The target is a response regulator receiver domain-containing protein from Desulfovibrionaceae.

Target sequence: MKTGMMTILLVDDEKRLLENTQKLFEKMNIRVLLAQNSNEALSIITRDPIDVIFLDIKMPGNDGMKTLQHIKRIRPLTEVIIITGHASMEDAVEGLKLGAMDFLVKPLSMKDLLKKAEEAFEKVRRHSELLESVKKSENL

Starting minibinder sequence: MRKQLREEFDELVNDYGLDDEMKAEAERAYNILMDFVKSKAESEDEDDEDDLGGYTADDVADVIKILVESTYNRIAAAR

Co-folded model of the target and the binder:
């Protein structure tokens, strides 16, 4: 956990949850961006490099799995952790097939969120190192 | 492990329908990646297919997919 600040995007329709979680992450020197719906999330990831996304796939009026697909297409190195209050094995399987790193059910403690974010960030760093080894040798 | 990664690469090439130009570019990128992984291996046995230099097979496989997709998209867009 070093050098460059980790940037997290939290995507959930519950504004108070987002703001409270943001405050806790920021105390740990983590940069946090917030989105209350899929359109906001996609706009943010288009403009900003994001390391880790916590995505609620069960936001009313939003297609969470389609959002996941778009995120991975736009930012293949960004790790997505699905968080939802509605556990379903079918959703878990589909999310992992679409490229999510993990599927977690609410409620999660701040400790669990931090642990998962750190695991995801280390994966981002390893993938970035591997990809950079190729880019240094040629334009891909 | 390295043989399985090669099989995954070959499968992705087929799934994306890479033509000969795309295959050549993707294969070169794959070889550079695997040479990097080998350079990080600490095993004195050069045939140790399980030593991925501290990376997991999943890490390497994820990057292989990114490389194949990137090669396809870049060359297809340039045409």
């Amino acid at each position: 956990m070093k050098t460059g600040m980790m940037t997290i995007l939290l995507v959930d329709d519950e504004k108070r949850l987002l703001e409270n979680t943001q405050k806790l992450f920021e105390k740990m020197n983590i940069r946090v961006l917030l989105a209350q719906n899929s359109n906001e999330a996609l706009s943010i990831i288009t403009r900003d490099p994001i390391d880790v996304i916590f995505l609620d796939i069960k936001m009313p009026g939003n297609d969470g799995m389609k959002t996941l697909q778009h995120i991975k297409r736009i930012r293949p190195l960004t790790e997505v952790i699905i968080i939802t209050g509605h556990a379903s094995m079918e959703d878990a399987v589909e999310g992992l097939k679409l490229g999510a790193m993990d599927f977690l059910v609410k409620p999660l403690s701040m400790k669990d969120l931090l642990k998962k974010a750190e695991e995801a960030f280390e994966k981002v760093r390893r993938h970035s190192e591997l990809l950079e080894s190729v880019k240094k040798s040629e334009n891909l | 492990m390295r043989k399985q990664l090669r099989e995954e690469f070959d499968e992705l090439v087929n799934d994306y329908g890479l033509d000969d130009e795309m295959k050549a570019e993707a294969e070169r990128a794959y070889n550079i990646l695997m040479d990097f992984v080998k350079s990080k291996a600490e095993s004195e046995d050069e045939d140790d297919e399980d030593d991925l230099g501290g990376y997991t097979a999943d890490d390497v496989a994820d990057v292989i997919k990114i490389l194949v997709e990137s090669t396809y998209n870049r060359i297809a867009a340039a045409r």

Every structure and outcome described here is a computed prediction, not a measurement.

## Variant 1

Problem: What does Asp62Leu + Ser70Ile, in the binder's third helix, do to the starting design?

Solution: The variant ranks worse and is dropped. Asp62 forms a salt bridge with target Lys123 and a hydrogen bond with target His127. Leucine still touches His127 but can make neither bond, which probably outweighs a new contact between binder Ile66 and target Leu77. Position 70 has no steady contact either way, though its effect is not isolated.

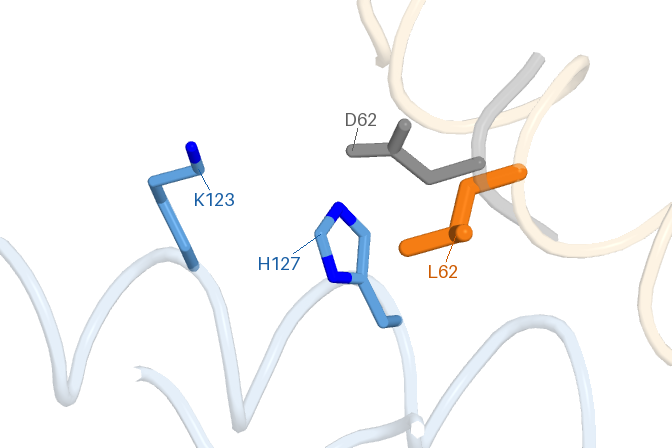
Asp62Leu, with the old side chain gray, the new one orange, and target Lys123 and His127 blue. Dashes in these pictures mark polar contacts in a single prediction; the text goes by what most predictions agree on, which may be fewer bonds.

## Variant 2

Problem: How does Asp62Tyr fare at the same position?

Solution: It ranks better and becomes the running best. Tyrosine gives up aspartate's two polar bonds, but lies against target Pro76 and His127 and hydrogen-bonds to the Pro76 backbone. Its hydroxyl-tipped ring seems suited to spanning the target's helix and neighboring loop.

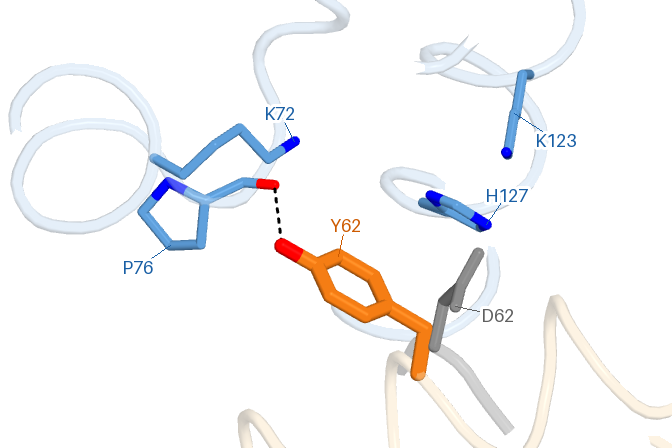
Asp62Tyr with target Lys72, Pro76, Lys123 and His127.

## Variant 3

Problem: With Tyr62 in place, what follows from Ile32Leu in the binder's second helix?

Solution: The ranking is about the same, so Ile32 stays. Both side chains rest against target Val134 and Ser137, suggesting that this patch accepts either branching pattern.

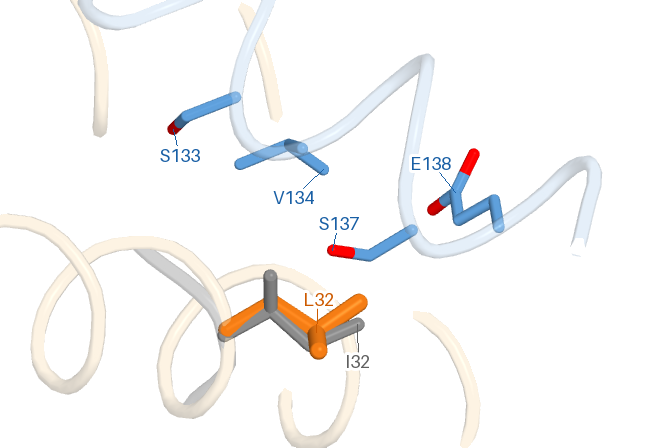
Ile32Leu with target Ser133, Val134, Ser137 and Glu138.

## Variant 4

Problem: Ala29Lys adds a positive charge to the second helix. What is the effect?

Solution: This variant ranks about level with the running best and is not kept. Alanine only grazes target Val134, whereas lysine leans on it and forms a salt bridge with target Glu138. The cost of ordering and desolvating a flexible, charged side chain may cancel the gain.

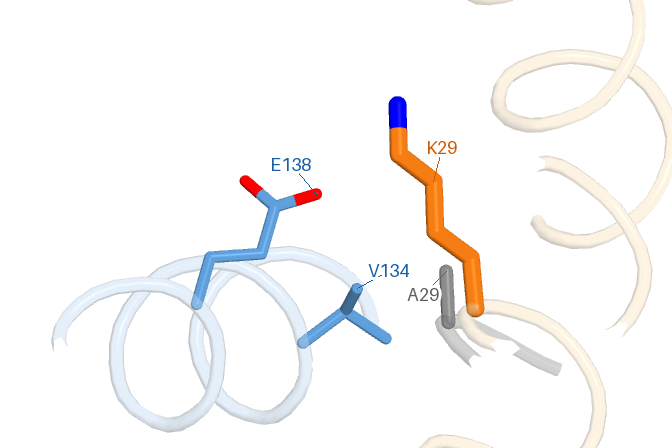
Ala29Lys beside target Val134 and Glu138.

## Variant 5

Problem: What happens when Tyr62Met exchanges the ring for a flexible chain?

Solution: The design ranks worse, and Tyr62 remains. Methionine keeps the contact with target His127 but loses target Pro76, backbone hydrogen bond included. As with leucine here, touching His127 without a polar bond appears to be worth less.

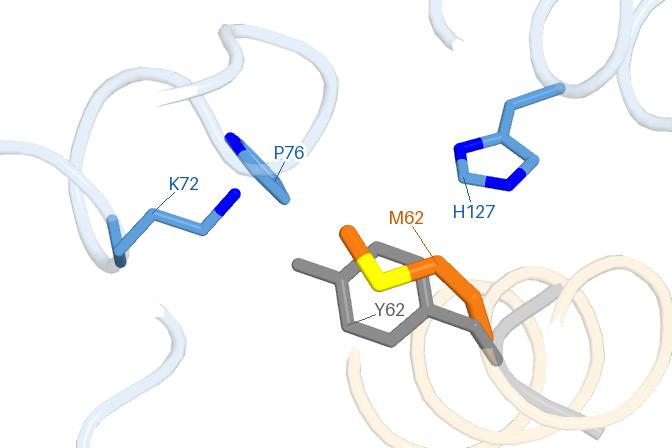
Tyr62Met with target Lys72, Pro76 and His127.

## Variant 6

Problem: Asp59Glu lengthens an acidic side chain in the third helix. How does it rank?

Solution: Far worse, so Asp59 stays. Both acids contact target Arg126 and His127 and form a salt bridge with the arginine, but only aspartate hydrogen-bonds to the histidine. The extra methylene probably stops the carboxylate from serving both partners at once.

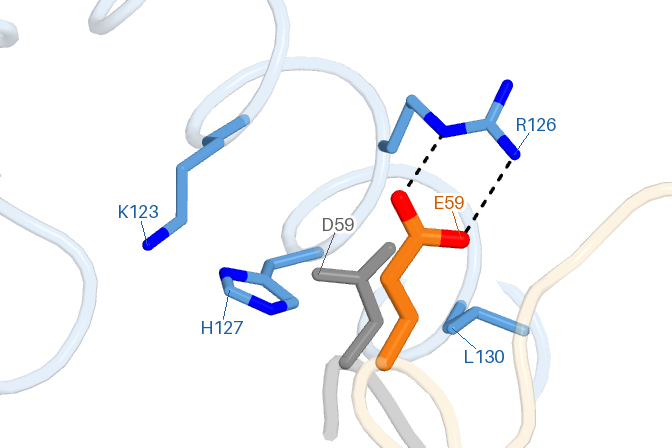
Asp59Glu with target Lys123, Arg126, His127 and Leu130.

## Variant 7

Problem: What comes of Arg28Ala + Val63Leu, in the second and third helices respectively?

Solution: The pair ranks far worse and is discarded. Position 28 loses a faint contact with target Glu138. Leu63 keeps valine's contacts with target His127, Leu130 and Leu131, but binder Ile66 and Leu67 both lose Leu131. The larger side chain may wedge its neighbors away, although neither mutation is tested alone.

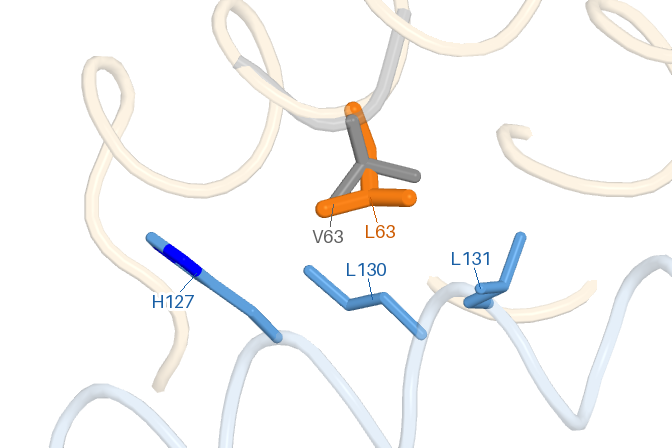
Val63Leu among target His127, Leu130 and Leu131.

## Variant 8

Problem: How does the design respond to Arg28Lys + Thr56Ser, the latter in a binder loop?

Solution: Its ranking hardly moves, and neither mutation is kept. Lysine loses arginine's glancing contact with target Glu138, and position 56 has no steady partner before or after. That contact looks dispensable, which casts further suspicion on Val63Leu in the previous variant.

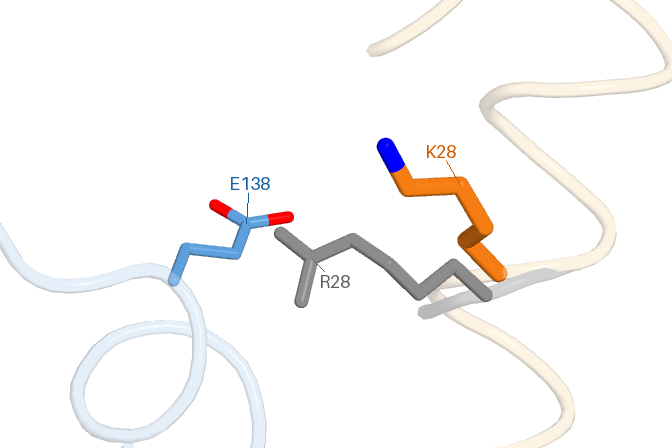
Arg28Lys near target Glu138.

## Variant 9

Problem: Where does Asp59Glu + Tyr62Arg, both in the third helix, place the design?

Solution: It ranks far worse and is set aside. The original residues engage target Arg126, His127 and Pro76, but the variant cannot be placed reliably, so its contacts are unknown. Asp59Glu is very costly alone, leaving the share due to Tyr62Arg unclear.

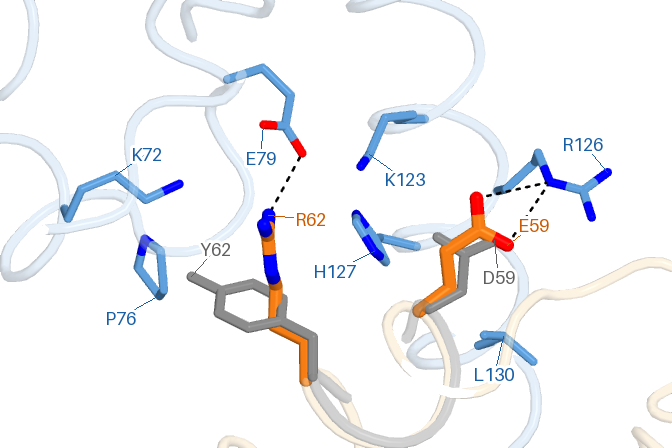
Asp59Glu + Tyr62Arg with target residues including Pro76, Arg126 and His127.

## Variant 10

Problem: What does Tyr55Gln do in the loop before the third helix?

Solution: It ranks worse, so Tyr55 is retained. Tyrosine lies against target Arg126 and Leu130 and hydrogen-bonds to target Glu129, while glutamine keeps only Leu130. Glutamine can donate hydrogen bonds too, but apparently lacks the reach and broad surface this spot favors.

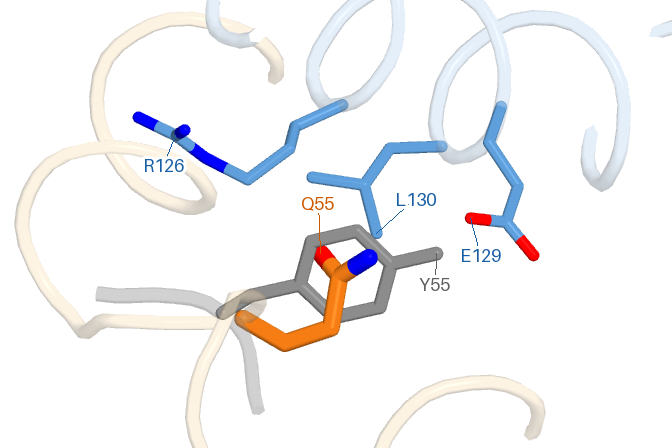
Tyr55Gln with target Arg126, Glu129 and Leu130.

## Variant 11

Problem: Leu33Asp + Ile66Trp alters the second and third helices together. What results?

Solution: The variant ranks far worse and is dropped, with no dependable arrangement predicted for the complex. In the running best, Leu33 meets target Leu130 and Val134, and Ile66 meets target Pro76 and Leu131. A charge on this nonpolar surface, tryptophan's bulk, or both could be responsible.

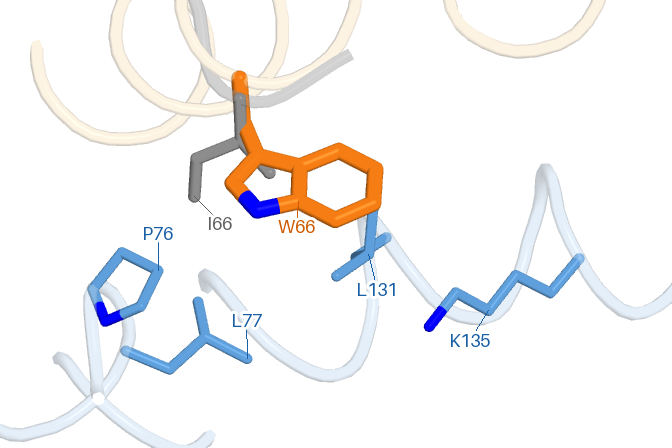
Ile66Trp, overlaid on the earlier design's pose, with target Pro76, Leu77, Leu131 and Lys135.

## Variant 12

Problem: How does Ile32Ser, which puts a small polar residue in the second helix, compare?

Solution: It ranks about the same and is not adopted. Serine still touches target Val134 and replaces isoleucine's packing against target Ser137 with a hydrogen bond, plausibly an even trade.

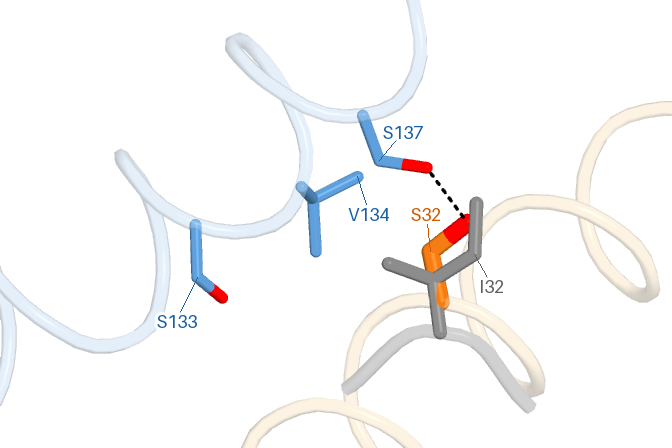
Ile32Ser with target Ser133, Val134 and Ser137.

## Variant 13

Problem: What is the outcome of Ala29Phe + Asp59Glu?

Solution: This pair ranks far worse, and the running best stands. Where alanine only brushes target Val134, phenylalanine contacts Val134, Glu138 and Leu140, and the backbone of binder Gly54 gains a hydrogen bond to target Arg126. Yet Glu59 again keeps its salt bridge while losing the hydrogen bond to target His127. The added contacts do not seem to compensate.

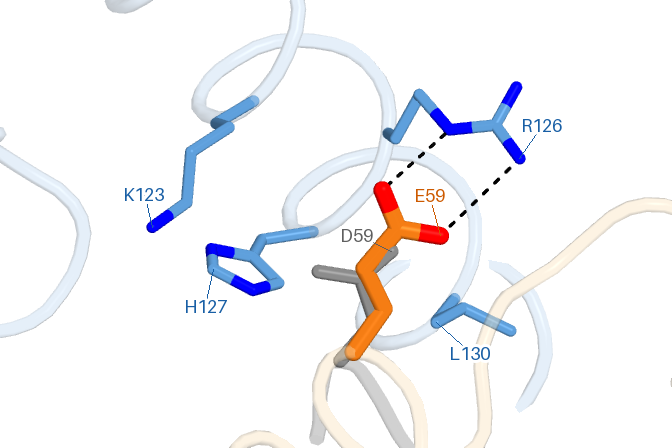
Asp59Glu beside target Lys123, Arg126, His127 and Leu130.

## Variant 14

Problem: Ala29Thr + Ile32Glu makes the second helix more polar. How does it fare?

Solution: The ranking is essentially unchanged, and neither mutation carries forward. Thr29 makes fuller contact with target Val134, while Glu32 only skims that residue and loses target Ser137. The changes may offset each other, or both may matter little.

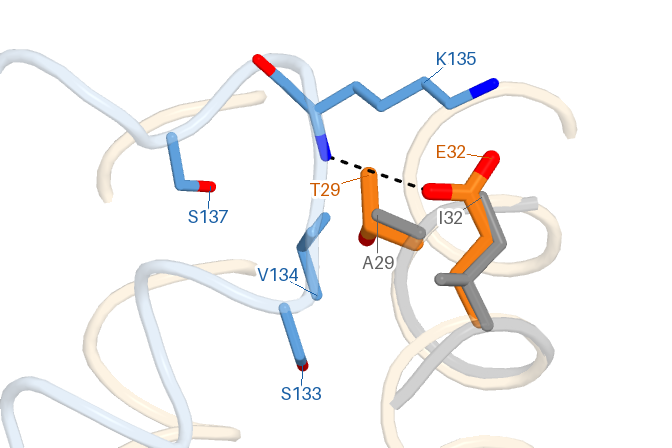
Ala29Thr + Ile32Glu with target Ser133, Val134, Lys135 and Ser137.

## Variant 15

Problem: What happens with Ile32Ser + Asp59Tyr?

Solution: The design ranks far worse and is discarded. Its placement is too uncertain for contacts to be read. Since Ile32Ser alone is neutral, the likely cause is Asp59Tyr, which replaces the short acid bonded to target Arg126 and His127 with a large, uncharged ring.

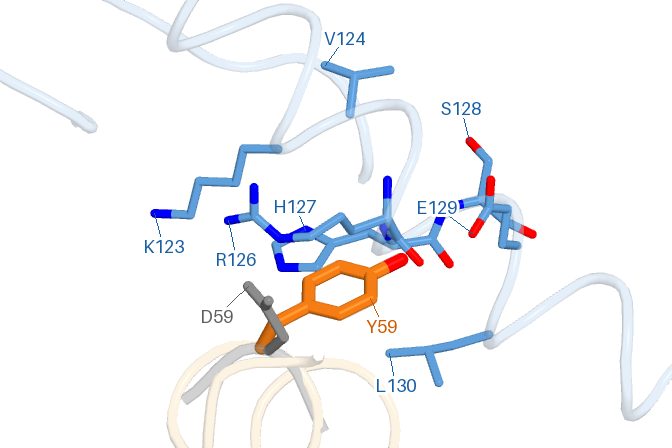
Asp59Tyr, overlaid on the earlier design's pose, with target residues including Arg126, His127 and Leu130.

## Variant 16

Problem: Met1Pro + Ile32Leu changes the binder's N-terminus and second helix. How does it rank?

Solution: It ranks better and becomes the running best. Leu32 keeps isoleucine's contacts with target Val134 and Ser137, and position 1 has no steady contact in either form. Ile32Leu alone is neutral, which points to Met1Pro or the combination, but the contacts do not explain the gain.

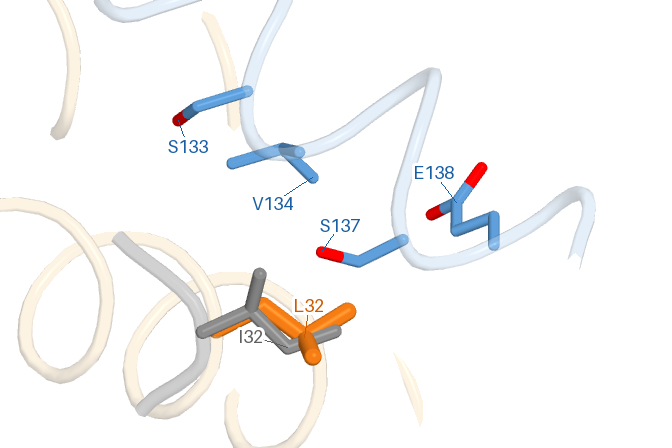
Ile32Leu beside target Ser133, Val134, Ser137 and Glu138.

## What this target favors

The best design overall carries Met1Pro + Ile32Leu + Asp62Tyr. It ranks better than the start, and its interface is predicted with confidence.

Final sequence: PRKQLREEFDELVNDYGLDDEMKAEAERAYNLLMDFVKSKAESEDEDDEDDLGGYTADDVAYVIKILVESTYNRIAAAR

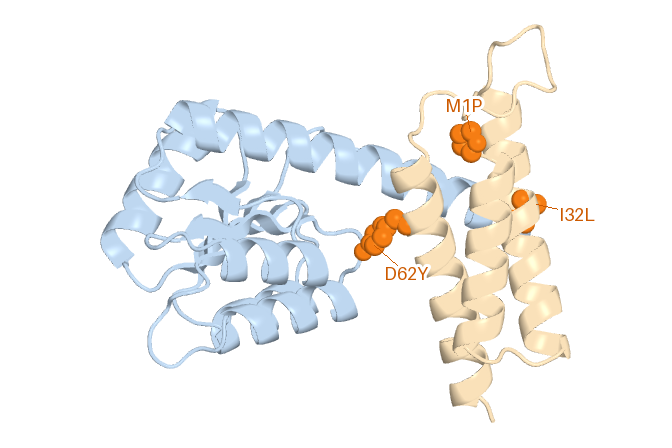
The final complex, with the target pale blue, the binder pale orange, and side chains that differ from the start as orange spheres.

The predictions favor a nonpolar binder face against target Leu130, Leu131 and Val134, supplied by Leu33, Phe36, Val63, Ile66 and Leu67. Of these, Phe36 and Leu67 are never mutated, so their roles rest on modelled contacts alone.

Around that face, the predictions favor three well-placed polar groups. Binder position 59 prefers aspartate, which bonds to both target Arg126 and His127. Position 62 does best with tyrosine, reaching the backbone of target Pro76, and position 55 prefers tyrosine, reaching target Glu129. Binder positions 29 and 32 tolerate varied side chains, and extra contacts at 29 bring no evident benefit.

The changes to avoid are enlarging Asp59, even with its charge preserved, and removing either tyrosine ring. More bulk at 63 or 66 and a charge at 33 also look unfavorable, though that evidence comes only from paired mutations.